# Fitting a nanobody to a DUF982 protein

How do you persuade a protein surface to give up its water? Our site, on a DUF982 domain-containing protein from Shinella, is largely helical and mixes oily side chains with charged ones. A binder must cover the former without leaving the latter buried and unpaired.

Here is the target: MPTTHWNRKLGILLPGALRPRFIEDIGNAMYVLAELWPVTYGKAYQRALAFCARALEGRGSAVRARLAFIAAAREARVQIVS

And here is our starting nanobody: QVQLQESGGGLVQAGGSLRLSCAAAGRTDSIYIMGWFRQAPGKEREFVGTMSWRSGRTYYADSVKGRFIISRDNAKNTVYLQMNSLKPEDTAVYYCAAFVLDEERRRFEAYWGQGTQVTVSS

Computed backbone of the complex, before any changes:
Amino acid sequence: MPTTHWNRKLGILLPGALRPRFIEDIGNAMYVLAELWPVTYGKAYQRALAFCARALEGRGSAVRARLAFIAAAREARVQIVS
Amino acid sequence: QVQLQESGGGLVQAGGSLRLSCAAAGRTDSIYIMGWFRQAPGKEREFVGTMSWRSGRTYYADSVKGRFIISRDNAKNTVYLQMNSLKPEDTAVYYCAAFVLDEERRRFEAYWGQGTQVTVSS
Repeated sequence: MPTTHWNRKLGILLPGALRPRFIEDIGNAMYVLAELWPVTYGKAYQRALAFCARALEGRGSAVRARLAFIAAAREARVQIVS
Repeated sequence: QVQLQESGGGLVQAGGSLRLSCAAAGRTDSIYIMGWFRQAPGKEREFVGTMSWRSGRTYYADSVKGRFIISRDNAKNTVYLQMNSLKPEDTAVYYCAAFVLDEERRRFEAYWGQGTQVTVSS
């Protein structure tokens, strides 16, 4: 069965934030990418959106979406804290 | 461009049911996923559930699984959220979201409705 939940939550510190945001499901990851991300461009950003969308459609994996989200964070210099 | 209009919110007693609707207009052929999010006072907006537009597959947050059902009108661009066995903890503003692929820019964009209030009293 496809899943939209990550077994281990992922902590990120968005620019200007006072405390980390913890993400453990792909819907919230999608929201963060679409509305809170510091940039709207980049190969890793676009791959993260695509992998999250595929996972939500049941055509991908939550593990691959998590890895893509981590790569997008590194590209955008969003600190990972978990 | 996609416009979303939620309706169906209101006041309901714990244990009751409520059905939300979200009508999509505009470039609806570009929608990949529609879903529901909610935001309680003093909390961050959280995922409730999504439906893949092409396959109809649904996914739910653990807190609502088994109680909430996402469905769509076969003939229209409308998604529904059937909320059963409501709890005071479900009190929130509920937002419809559409995730759209902009093929020219090769990126996803999110469109949000204005939100509809759901209040569950004990």

Every structure and binding outcome we discuss is computed rather than measured. Numbering runs sequentially along each chain, rather than by antibody convention. Each step changes the baseline, our best binder so far, which initially has no reliably modelled placement on the target.

## 1. Arginines in CDR2

Arg54Ser with Arg57Ser is predicted to rank about level with the baseline, so we keep neither. Two long, positive side chains become small and neutral. Both serines graze target Glu57, and Ser54 also brushes target Arg59, offering little to hold on to.

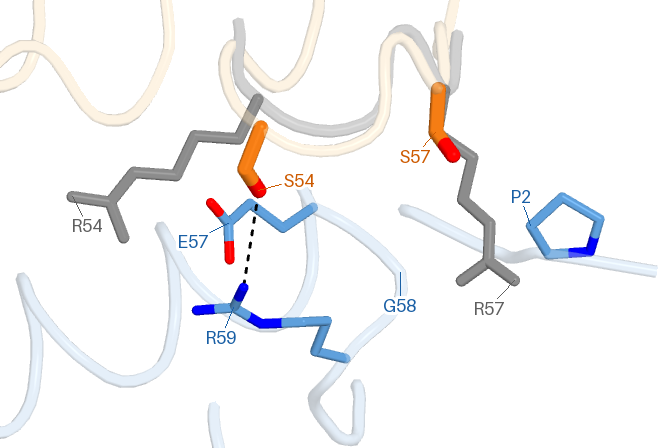
Arg54Ser and Arg57Ser near target Glu57 and Arg59, with old side chains gray, new ones orange and target residues blue. These views use one predicted model apiece and draw its polar contacts as dashes; the text goes by what most predictions agree on, which may be fewer bonds.

## 2. Positions 50 and 59

Apply Thr50Tyr and Tyr59Asn, and predicted binding goes down. CDR2 gains one aromatic ring and loses another. With neither version reliably placed, contacts cannot tell us why.

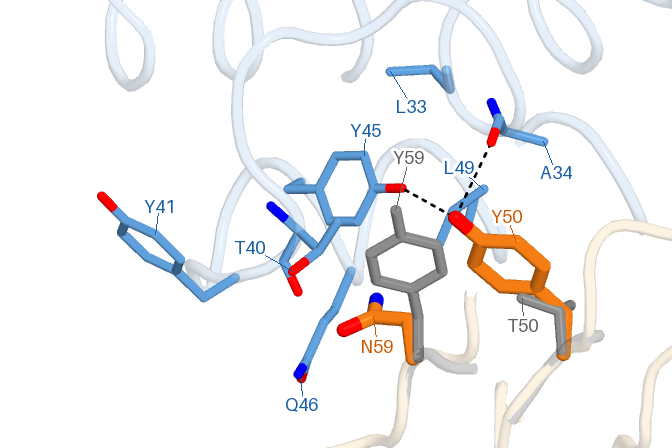
Thr50Tyr and Tyr59Asn near target Tyr45 and Leu49, with the old binder overlaid on the new pose.

## 3. CDR2 and CDR3 together

With Ser52Val, Arg54His and Phe108Asn, the nanobody is expected to bind less strongly. CDR2 loses a hydroxyl and a charge, while CDR3 trades a ring for an amide. Placement stays uncertain, and we cannot apportion the loss.

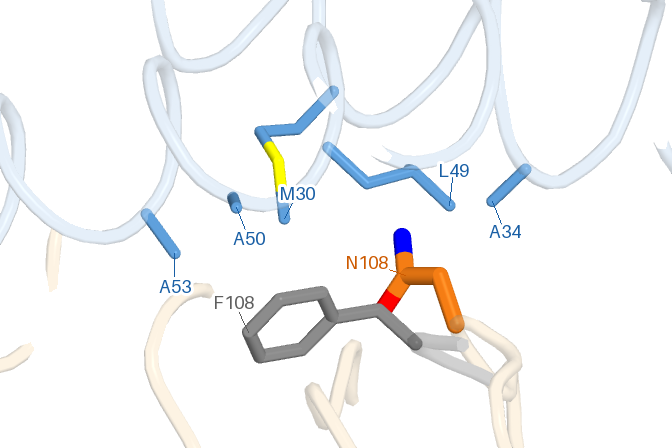
Phe108Asn beside target Met30, Leu49 and Ala53.

## 4. Across the loops

Tyr32Asn, Arg54Ser and Phe108Tyr leave the prediction roughly level with the baseline, which stands. Side chains shrink in CDR1 and CDR2, and CDR3 gains a hydroxyl, but no dependable pose emerges.

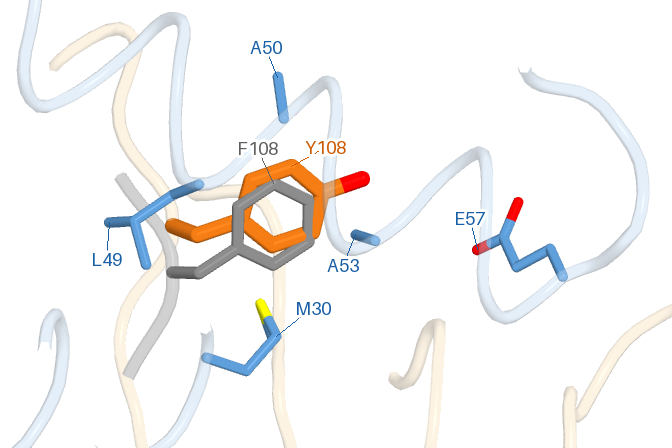
Phe108Tyr beside target Met30, Leu49 and Ala53.

## 5. CDR1 and position 52

Introduce Tyr32His, Ile33Leu and Ser52Val, and modelled binding falls. We have a smaller ring and a relocated branch in CDR1, plus valine in CDR2 again, with no trustworthy contacts to interpret.

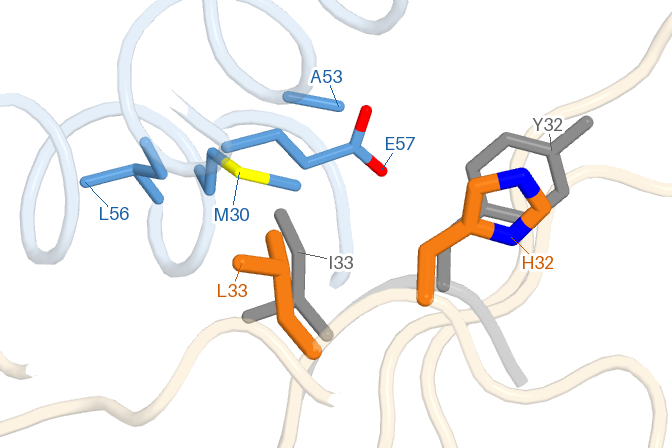
Tyr32His and Ile33Leu near target Ala53, Leu56 and Glu57.

## 6. Leucine at 108

Phe108Leu alone is predicted to weaken binding. Leucine keeps this CDR3 position oily but removes its flat face. Perhaps the ring matters, though the pose remains unresolved.

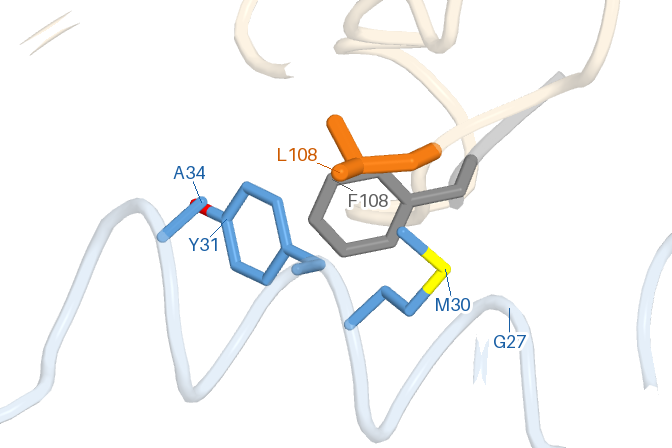
Phe108Leu near target Met30 and Tyr31, with the old binder overlaid on the new pose.

## 7. Valine at 52

The prediction for Ser52Val alone falls below the baseline. Replacing this CDR2 hydroxyl with a branched hydrocarbon may therefore have contributed in steps 3 and 5. We have no reliable contacts to supply a mechanism.

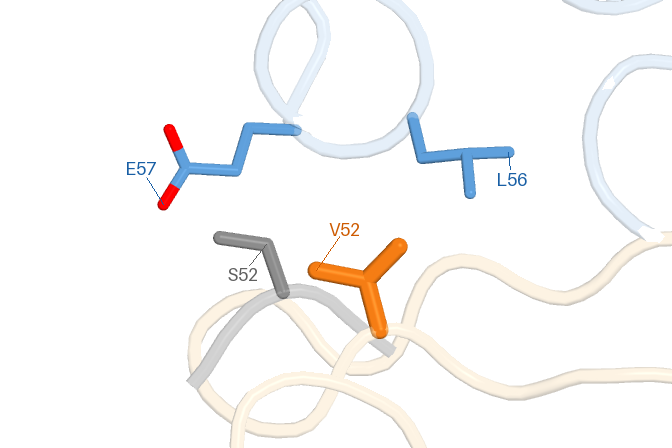
Ser52Val beside target Leu56 and Glu57.

## 8. Backbone flexibility

Make Ser52Gly and Ala110Pro, and predicted binding stays about flat, so neither carries forward. Glycine can loosen CDR2 and proline can stiffen CDR3, but the binder still finds no definite position.

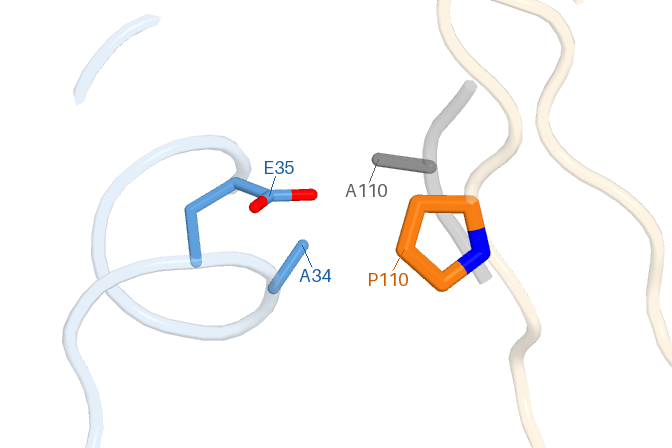
Ala110Pro beside target Ala34 and Glu35.

## 9. Charge within CDR3

With Phe99Arg and Arg106His, we expect weaker binding. A positive charge effectively moves along the loop, displacing a hydrophobic ring. The uncertain pose leaves the cause open.

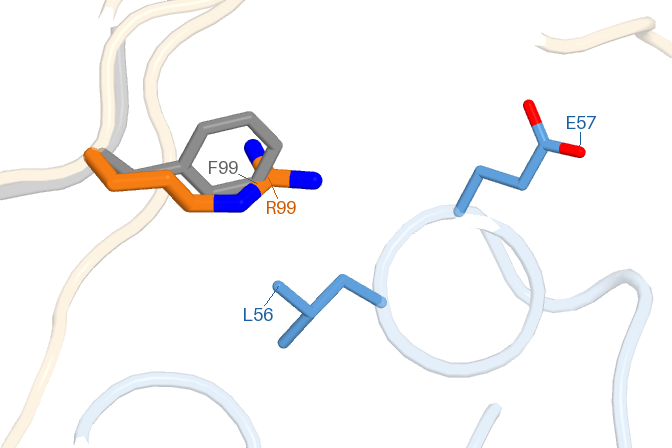
Phe99Arg near target Leu56 and Glu57, with the old binder overlaid on the new pose.

## 10. Positions 33, 106 and 107

Ile33Val, Arg106Ala and Arg107Leu come out about even with the baseline in the prediction. CDR1 loses a carbon and CDR3 two charges, without settling the pose. We still hold our starting sequence.

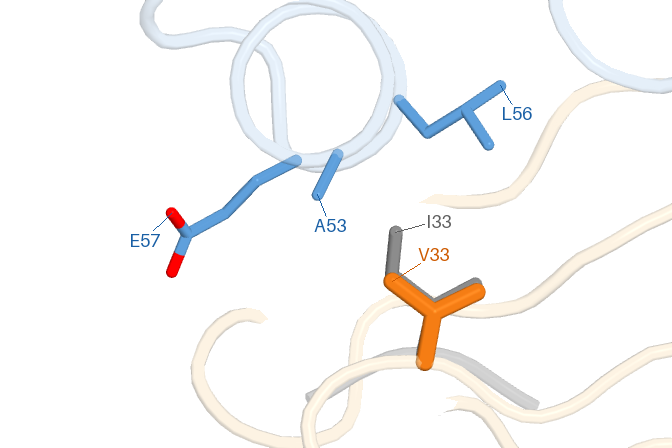
Ile33Val beside target Ala53, Leu56 and Glu57.

## 11. CDR1 and CDR2

Apply Tyr32Asn, Arg54Ser and Arg57Tyr, and predicted binding rises sharply. This becomes our baseline, and now we have contacts to read.

Binder Tyr57 lies against target Leu56, Glu57 and Gly58. Asn32 only skims target Glu57, and Ser54 makes no lasting contact. A broad ring suits a leucine and the exposed backbone around a glycine, so I suspect the tyrosine contributes most, although this step does not isolate it.

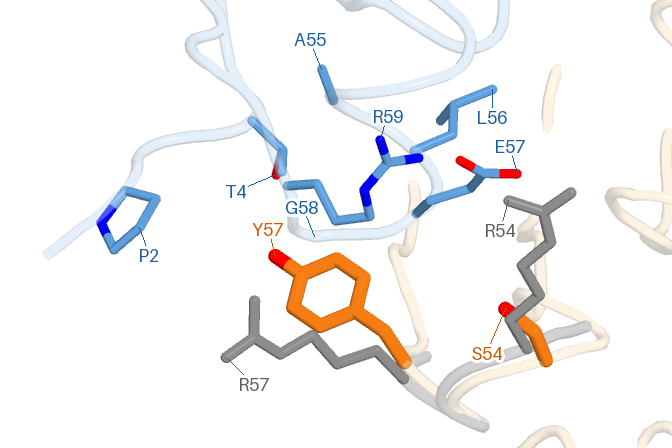
Arg54Ser and Arg57Tyr near target Leu56, Glu57 and Gly58.

## 12. Positions 57 and 108

With Tyr57Ser and Phe108Tyr, the nanobody is predicted to bind far less strongly. Ser57 gives up the ring's contacts, and the pose shifts. Where Phe108 met target Met30 and Leu49, Tyr108 meets Ala53 instead.

Binder Tyr59 also loses its packing against target Ile26 and its hydrogen bonds to the backbone of target Thr4 and Ile26. The disturbance thus reaches beyond the changed residues, and we keep the baseline.

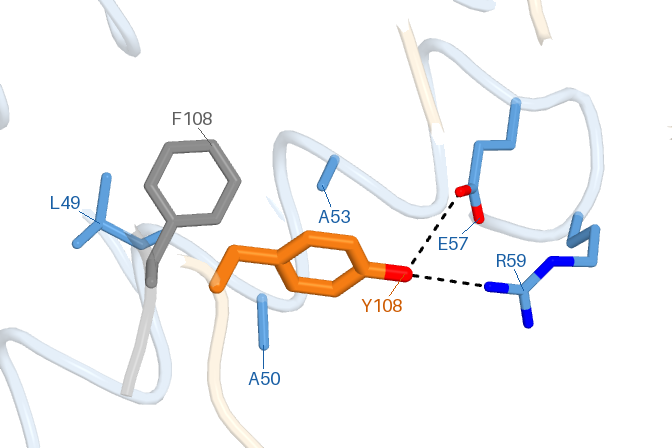
Phe108Tyr near target Leu49 and Ala53, with the old binder overlaid on the new pose.

## 13. Serines in CDR2

Ser52Glu with Ser55Leu ranks far below the baseline in predicted binding. Ser52 had rested against target Glu57, with Ser55 just reaching it; now the pose is unreliable. Like charges may repel, or leucine may crowd the loop.

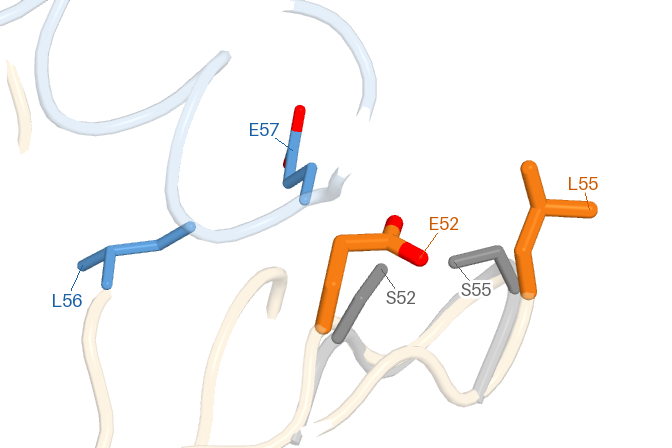
Ser52Glu and Ser55Leu near target Leu56 and Glu57, with the variant overlaid on the earlier pose.

## 14. Positions 50 and 52

Make Thr50Ile and Ser52Ala, and modelled binding drops steeply. Thr50 had brushed target Leu56 while Ser52 sat against target Glu57, and again we lose a dependable placement. Both changes remove hydroxyls, hinting that polarity matters here, but either could be responsible.

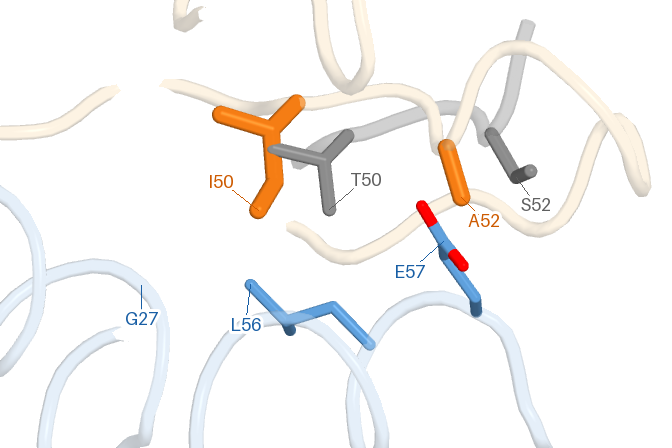
Thr50Ile and Ser52Ala near target Gly27, Leu56 and Glu57.

## 15. Tyrosine at 108

With Phe108Tyr alone, the nanobody is predicted to bind much more strongly, and we adopt it. The ring keeps target Met30 and Leu49 and adds Ala53. Nearby, binder Arg105 gains a backbone hydrogen bond to target Gln46, and binder Arg107 settles against target Thr40. Tyrosine seems to seat the whole loop better, though no hydrogen bond from its hydroxyl explains this.

Notice that the designs in steps 4 and 12 differ from this one only at binder position 57, carrying arginine and serine. The benefit of Tyr108 apparently depends on Tyr57 holding the other loop in place.

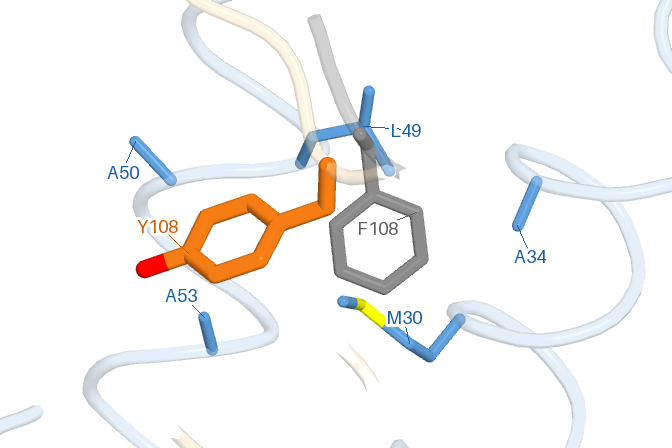
Phe108Tyr beside target Met30, Leu49 and Ala53.

## 16. Positions 52, 57 and 107

Ser52Arg, Tyr57Ile and Arg107Leu put predicted binding far below the baseline. All three original residues touched the target: Ser52 at Glu57, Tyr57 along Leu56 to Gly58, and Arg107 at Thr40. The variant has no reliable pose. Losing the ring is a plausible cause, but we cannot separate the changes.

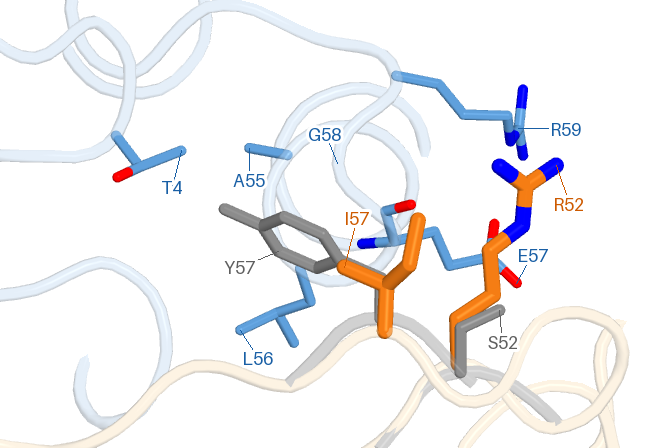
Ser52Arg and Tyr57Ile near target Leu56, Glu57 and Gly58, with the variant overlaid on the earlier pose.

## 17. Positions 106 and 108

Apply Arg106Gly and Tyr108Phe, and expected binding declines, so the baseline stays. Arg106 lay against target Gln46, which glycine scarcely reaches. Phe108 retains target Met30 and Leu49 but exchanges Ala53 for Ala34, and binder Arg105 loses its backbone hydrogen bond. This fits step 15, although glycine may also loosen the loop.

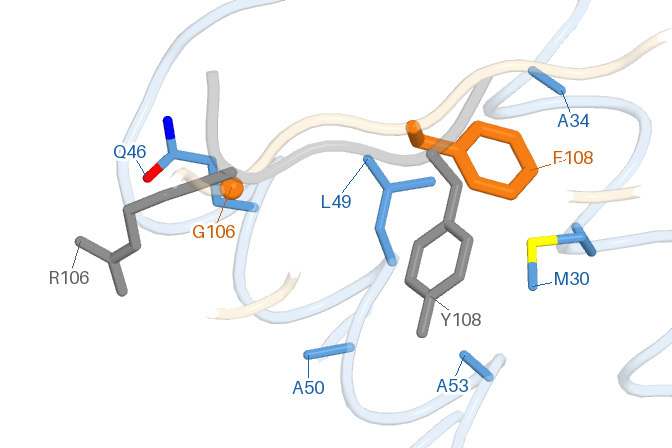
Arg106Gly and Tyr108Phe near target Met30, Gln46 and Leu49.

## 18. Positions 34 and 109

With Met34Ile and Glu109Leu, the nanobody is predicted to bind more strongly, and both carry forward. CDR1 gains a stiffer side chain and CDR3 sheds a negative charge. Neither position touches the target consistently, before or after, so contacts do not explain the gain.

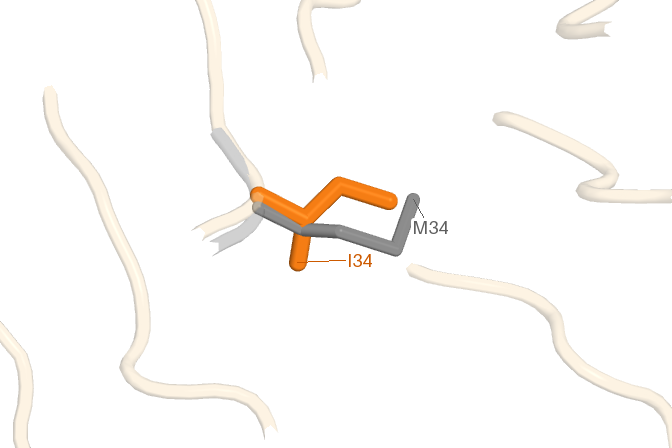
Met34Ile, with no target residue close enough to draw.

## What the target asks for

Our best design carries Tyr32Asn, Met34Ile, Arg54Ser, Arg57Tyr, Phe108Tyr and Glu109Leu. It has a confidently modelled interface and is predicted to bind far better than the start.

Here is its sequence: QVQLQESGGGLVQAGGSLRLSCAAAGRTDSINIIGWFRQAPGKEREFVGTMSWSSGYTYYADSVKGRFIISRDNAKNTVYLQMNSLKPEDTAVYYCAAFVLDEERRRYLAYWGQGTQVTVSS

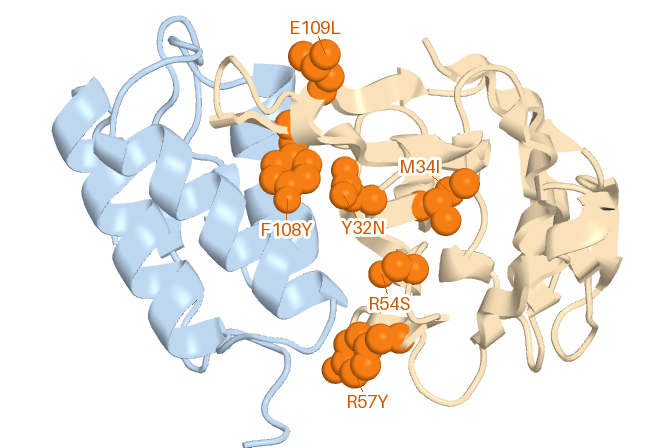
The final complex, with target pale blue, binder pale orange and changed side chains as orange spheres.

The predictions favor two binder tyrosines together: Tyr57 over target Leu56 to Gly58, and Tyr108 against target Met30, Leu49 and Ala53. Hydrophobic and aromatic side chains support them, with binder Ile33 on target Ala53, Leu56 and Glu57, binder Tyr59 on target Ile26 and Leu56, and binder Phe99 on target Met30 and Ala34. Binder Ser52 offers a small polar neighbor to target Glu57, while the CDR3 arginines at 105 to 107 engage target Gln46 and Thr40.

The modelled framework participates too, though no step tests it. Binder Phe37, Arg45 and Trp112 meet target Tyr31, and Trp112 hydrogen-bonds to target Glu35. Binder Glu44 forms a salt bridge with target Arg21, and binder Phe47 makes a backbone hydrogen bond with target Asn28.

Finally, the predictions argue against giving up either tyrosine or putting valine at binder position 52. Glutamate, alanine and arginine there are also suspect, although each appears only alongside other changes.